User: The target is a helix-turn-helix transcriptional regulator from Morganella.

Target sequence: MTNKNIYISAQVGHRIRVIRKSLSISGKQLAQIVGISQQQISRYETGKTTIMVDTLVYISRALNVPVSELLPQHCDNLKTIS

Starting binder: DLEELREEIEILEENLDQVEDYLRQIRENYPGEEGRELERIFKKYRREIMREIFEVEEELAALEAEQ

Here is the predicted structure of the unmutated complex.
């Protein structure tokens, strides 16, 4: 996972999906919490739409993680996040 | 590999532009402690992208010198 091979929107979307699945939260459930459509969550998770900072903050609160967890990660110690 | 390195720089530059836009949004919409924390996070990420650009540019220059 590197900044040089993939656009940030796709990497952020992937992080959201990984964290969401680790919490056993469906895309539909996340959409309901955030107050947007399931299709929009899917667009975010696949990187098809840039996510604004306000939305990133709202998603981080819904997933109960800091915003830093939604940004692309470049080192292995980030995979051991509590 | 020259074309791949040039493409990597283009992607990195687009990512840098997006991070700058995130920083602008934060400065406009998040005063106070939350904004300072968000700004710190995104500035760190910006520096990582800039380091990668420098590294890829050096690799590109080395390959061009070999041609």
């Amino acid at each position: 996972m590197t900044n040089k091979n993939i656009y940030i929107s796709a990497q952020v979307g992937h992080r959201i999906r990984v964290i969401r699945k680790s919490l056993s939260i469906s895309g539909k459930q996340l959409a309901q919490i955030v107050g947007i459509s399931q299709q929009q969550i899917s667009r975010y998770e696949t990187g098809k739409t840039t996510i604004m900072v306000d939305t990133l903050v709202y998603i981080s609160r819904a997933l109960n993680v800091p915003v830093s967890e939604l940004l692309p990660q470049h080192c292995d110690n980030l995979k051991t996040i509590s | 590999d020259l074309e791949e390195l040039r493409e990597e720089i283009e992607i990195l530059e687009e990512n840098l532009d997006q991070v700058e836009d995130y920083l602008r949004q934060i400065r406009e919409n998040y005063p106070g402690e939350e904004g300072r924390e968000l700004e710190r996070i995104f500035k760190k990420y910006r520096r990582e992208i800039m380091r990668e650009i420098f590294e890829v540019e050096e690799e590109l220059a080395a390959l061009e010198a070999e041609q």

All structures and changes in binding here are predicted, not measured.

Is this binder improved by Glu8Tyr + Gln25Ala + Glu52Asn?

Advisor: It appears not; predicted binding worsens. In a shifted pose, Tyr8 trades target Lys4 for Ile6 and Leu78. Ala25 loses the hydrogen bond to target Val53's backbone, and Asn52 loses those to target Asn3 and His74, which may explain the decline.

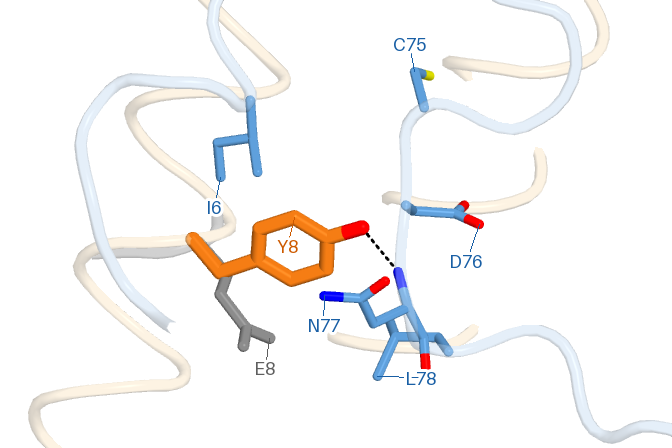
Glu8Tyr near target Ile6 and Leu78, poses overlaid, with the old side chain gray, the new orange and target residues blue. Dashes in these pictures mark polar contacts in a single prediction; the description keeps to bonds found in a majority of the models.

User: Characterise the binding outcome of Glu14Leu + Asn15His.

Advisor: Impaired binding is predicted. On the first helix, Asn15's amide hydrogen-bonds to the backbone of target Asn3, Ile6 and Ile8. The bulkier histidine keeps only the Ile6 bond, a plausible cost. Leu14 moves from target Tyr7 to Ile6.

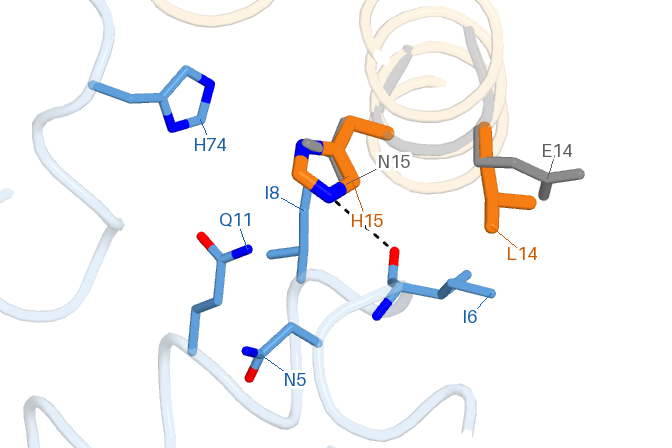
Glu14Leu + Asn15His near target Ile6 and Ile8, poses overlaid.

User: Ile11Leu + Leu38Gly + Tyr45Trp would impair recognition of the target. True?

Advisor: True, predicted recognition suffers greatly, and no reliable pose emerges. Originally, Ile11 lies along target residues 4 to 7, Leu38 against target Val57 and Val67, and Tyr45 against target Asn3, Ile8 and Pro72. Glycine removes a hydrophobic side chain and weakens helices, but any swap could be responsible.

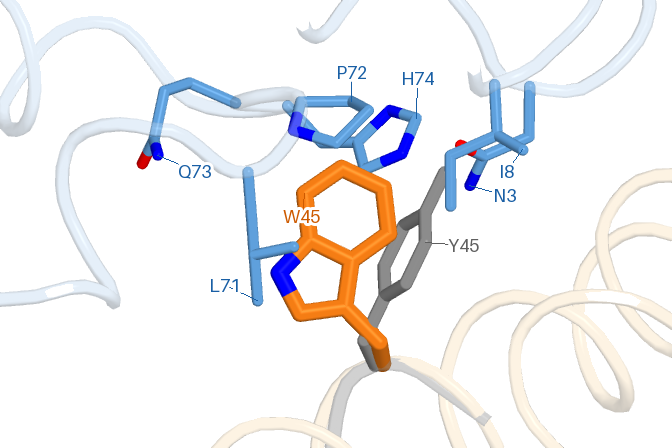
Tyr45Trp overlaid on the earlier pose, near target Asn3, Ile8 and Pro72.

User: Against the best design so far, does Ile11Tyr + Tyr22Arg + Ile41Met improve binding?

Advisor: No, predicted binding declines sharply. Tyr11 retains only target Lys4, and Met41 moves from target Ser68 to Leu71. Arg22 gives up tyrosine's packing against target Val53 and Leu56 and its bond to Ile51's backbone. A charge probably suits that hydrophobic patch poorly.

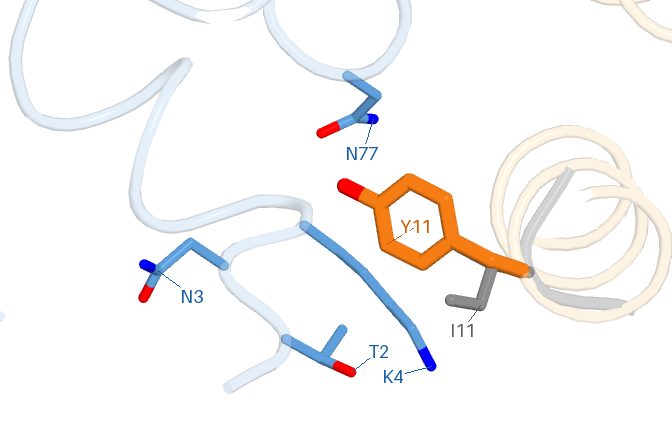
Ile11Tyr near target Lys4, poses overlaid.

User: Does the Asn29Arg + Leu38Ser + Glu48Ala mutant bind more tightly or more loosely?

Advisor: Much more loosely, by prediction. Arg29 gains a salt bridge to target Asp54, and Ala48 meets target Cys75. But small, polar Ser38 loses target Val57 and only grazes Val67, and that lost packing may outweigh the gains.

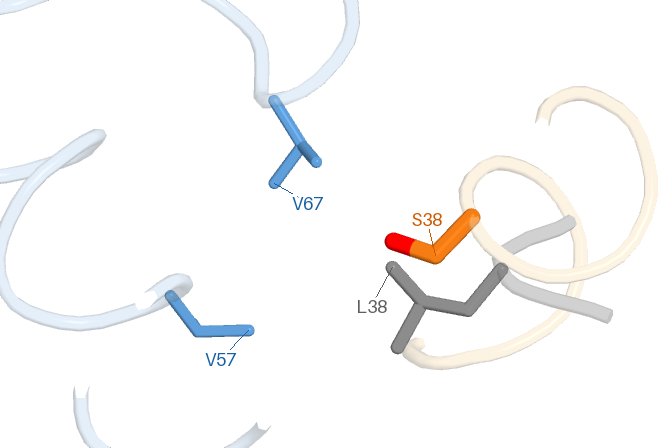
Leu38Ser near target Val57 and Val67.

User: Up, down or flat: how does Asn15Leu + Ile26Pro affect binding?

Advisor: Far down, in the prediction. Leu15's side chain cannot hydrogen-bond to the target's backbone and rests on target Leu78 instead. Pro26 loses target Val53 and may distort the first helix.

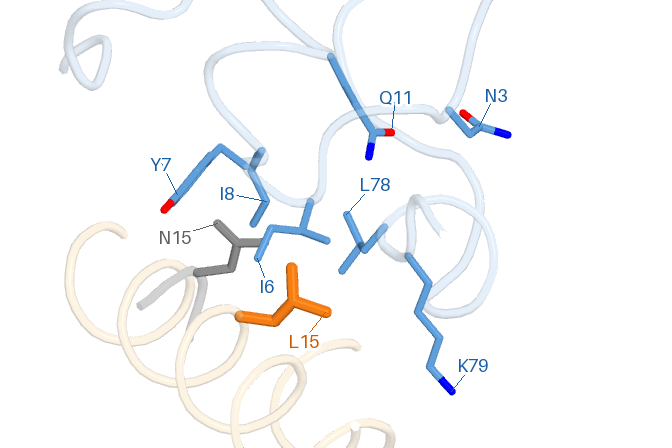
Asn15Leu near target Ile6, Ile8 and Leu78.

User: Is the binder improved by Glu14Met + Ile26Tyr + Phe42Tyr?

Advisor: It appears not; predicted binding is far worse, with no dependable pose. The original residues touch target Tyr7, Val53, and Val67 plus Leu71, respectively. Tyr26 might crowd its site, or Tyr42 might bury a hydroxyl among hydrophobic groups.

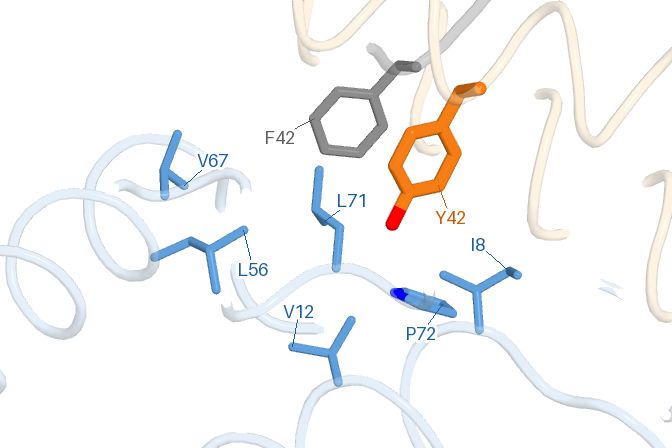
Phe42Tyr near target Leu56, Val67 and Leu71.

User: Characterise the outcome of Glu34Arg + Glu48Gln.

Advisor: Essentially unchanged binding is predicted. Arg34 replaces a salt bridge to target Arg61 with a like charge nearby, so that bridge seems dispensable. Gln48, like the glutamate, only brushes target His74.

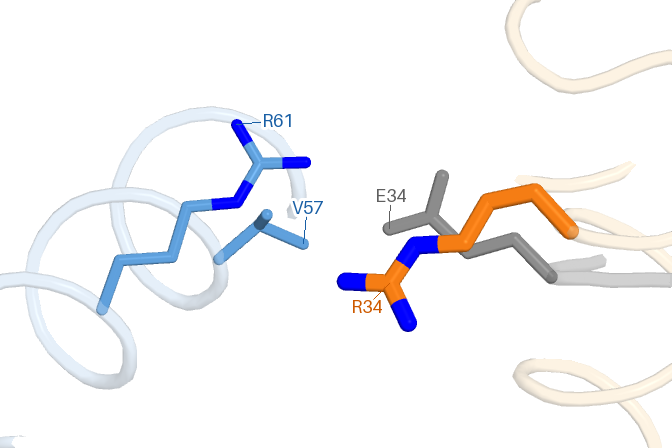
Glu34Arg near target Val57 and Arg61.

User: Tyr22Gln + Ile26Val + Phe42Leu would impair recognition. True?

Advisor: True, severely so in the prediction, which finds no trustworthy pose. All three side chains shrink, plausibly leaving target Val53, Leu56, Val67 and Leu71 poorly covered.

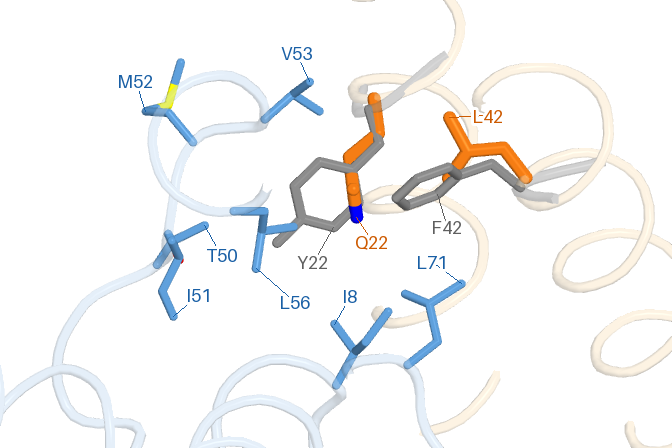
Tyr22Gln + Phe42Leu overlaid on the earlier pose, near target Val53, Leu56 and Leu71.

User: Does Ile11Arg + Glu34Trp improve on the best design so far?

Advisor: No, predicted binding falls steeply. Arg11 exchanges isoleucine's broad packing for a hydrogen bond to target Asn3, while Trp34 leaves target Arg61 for Val57. Since the Arg61 bridge seems dispensable, position 11 is the likelier cause.

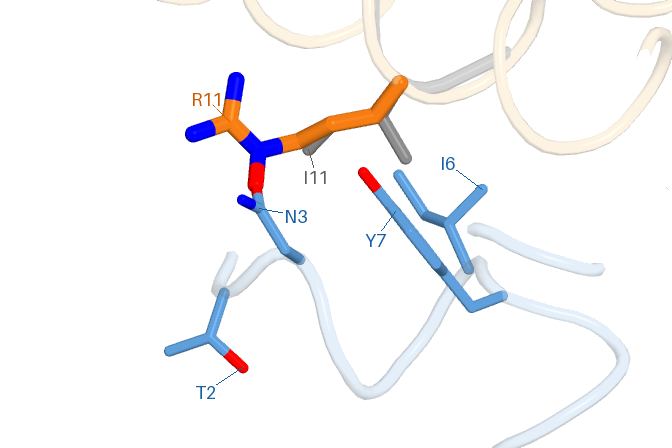
Ile11Arg near target Asn3, Ile6 and Tyr7, poses overlaid.

User: Does Gln25Arg + Ile26Thr + Phe42Leu bind more tightly or more loosely?

Advisor: The model says far more loosely. Arg25 keeps target Met52 but loses the backbone bond to Val53. Thr26 hardly reaches target Val53, and Leu42 hardly reaches target Leu71. Grip slackens on both helices, so no single swap can be blamed.

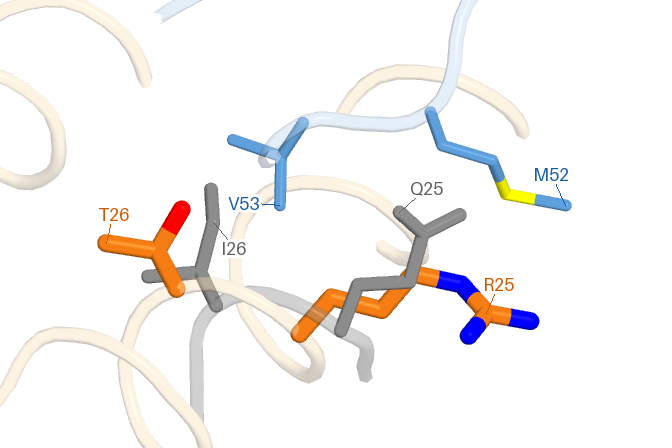
Gln25Arg + Ile26Thr near target Met52 and Val53.

User: Up, down or flat for Gln25Met + Glu48Leu?

Advisor: Well down, as computed, without a credible pose. Glu48 has little target contact to lose, so suspicion falls on Met25, which lacks the amide that bonds to target Val53's backbone.

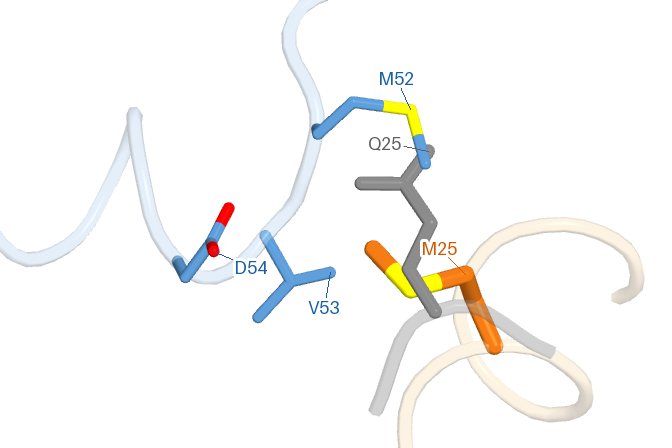
Gln25Met near target Met52, Val53 and Asp54.

User: Is the binder improved by Tyr22Phe + Tyr45Leu?

Advisor: It appears so; predicted binding improves, making this the best design so far. Phe22 keeps target Val53 and Leu45 keeps target Ile8, while their hydrogen bonds to target Ile51 and Asn3 disappear. Purely hydrophobic side chains may suit these sites, though the contacts alone do not explain the gain.

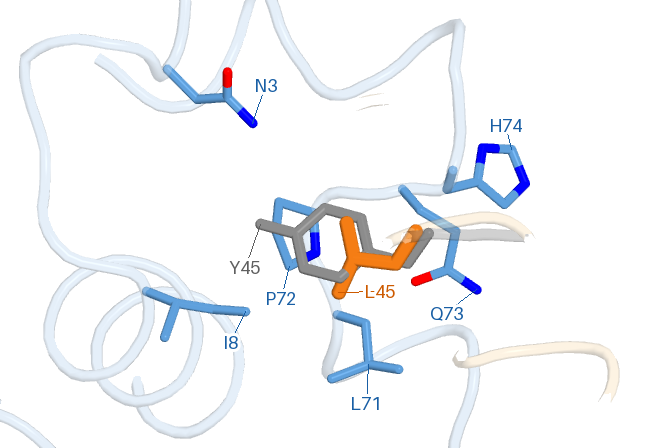
Tyr45Leu near target Asn3, Ile8 and Pro72.

User: Building on that, characterise Leu12Ile + Gln18Glu + Phe42Tyr.

Advisor: Strongly impaired binding is predicted. Ile12 loses target Lys4, while Glu18 keeps target Ile8 and adds Thr50. Tyr42 touches target Leu71 but not Val67; again, its hydroxyl may be unwelcome there.

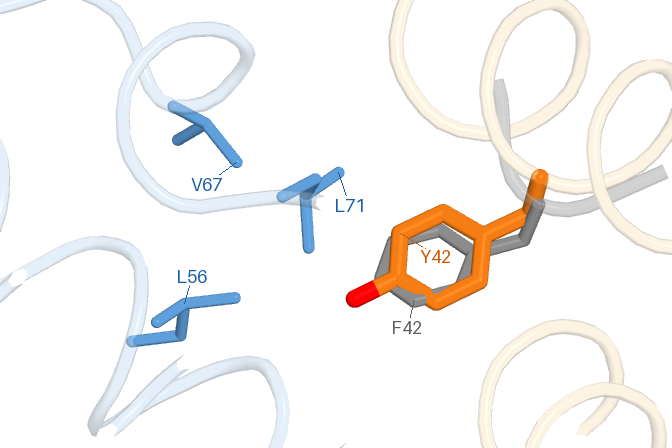
Phe42Tyr near target Val67 and Leu71.

User: Glu8Trp + Leu12Gln + Phe22Met would impair recognition. True?

Advisor: Not true; predicted recognition stays about steady. Trp8 and Gln12 both move from target Lys4 to Ile6. Met22 still covers target Val53, suggesting that a ring is optional there. The swaps are not carried forward.

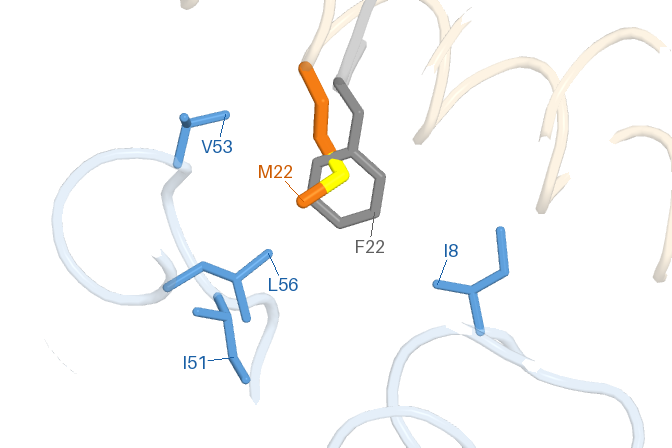
Phe22Met near target Val53 and Leu56.

User: Does Glu3Pro + Glu8Leu + Ile26Thr improve on the best design so far?

Advisor: Yes, predicted binding improves, and these swaps are kept. In a shifted pose, Leu8 leaves target Lys4 to pack against Ile6, Asn77 and Ile81, a largely hydrophobic site that may explain the gain. Position 3 still makes no lasting contact. Thr26 only skims target Val53, which the binder's Phe42 now reaches.

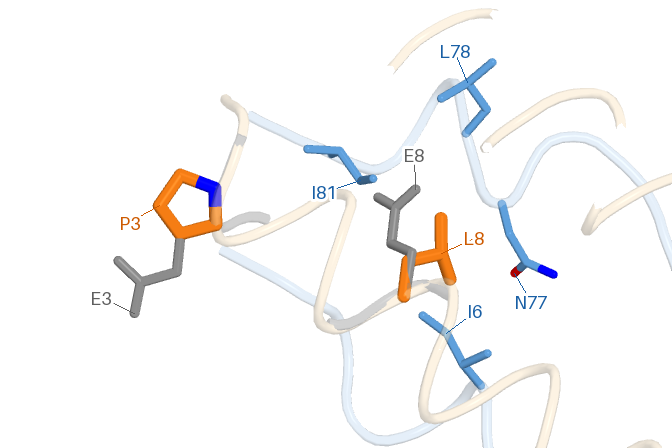
Glu3Pro + Glu8Leu, poses overlaid, with target Ile6, Asn77 and Ile81.

User: Which design is best overall, and what does this target want?

Advisor: The best predicted design is the starting binder with Glu3Pro + Glu8Leu + Tyr22Phe + Ile26Thr + Tyr45Leu: DLPELRELIEILEENLDQVEDFLRQTRENYPGEEGRELERIFKKLRREIMREIFEVEEELAALEAEQ

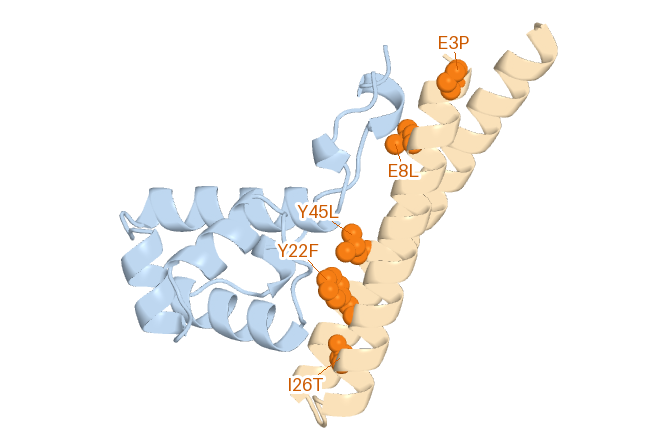
The final complex, target pale blue and binder pale orange, with changed side chains as orange spheres.

The predictions favor broad hydrophobic coverage. On the binder's first helix, that means Leu8 against target Ile6 and Ile81, Ile11 against target Ile6 and Tyr7, and Phe22, or perhaps methionine, against target Val53 and Leu56. On the second, it means Leu38 against target Val57 and Val67, Phe42 against target Val53, Leu56 and Leu71, and Leu45 against target Leu71 and Pro72.

They also favor two amides that bond to the target's backbone: Asn15 to Ile6 and Ile8, and Gln25 to Val53. Binder Tyr30 and Glu52 add hydrogen bonds to target Asp54 and Asn77, while Glu34's salt bridge seems optional.

Every mutant that replaces Ile11, Asn15, Gln25, Leu38 or Phe42 has worse predicted binding, as do those with a polar residue such as arginine or glutamine at 22, or proline or tyrosine at 26. Because swaps always come in groups, each preference is an inference, but these are the changes the predictions advise avoiding.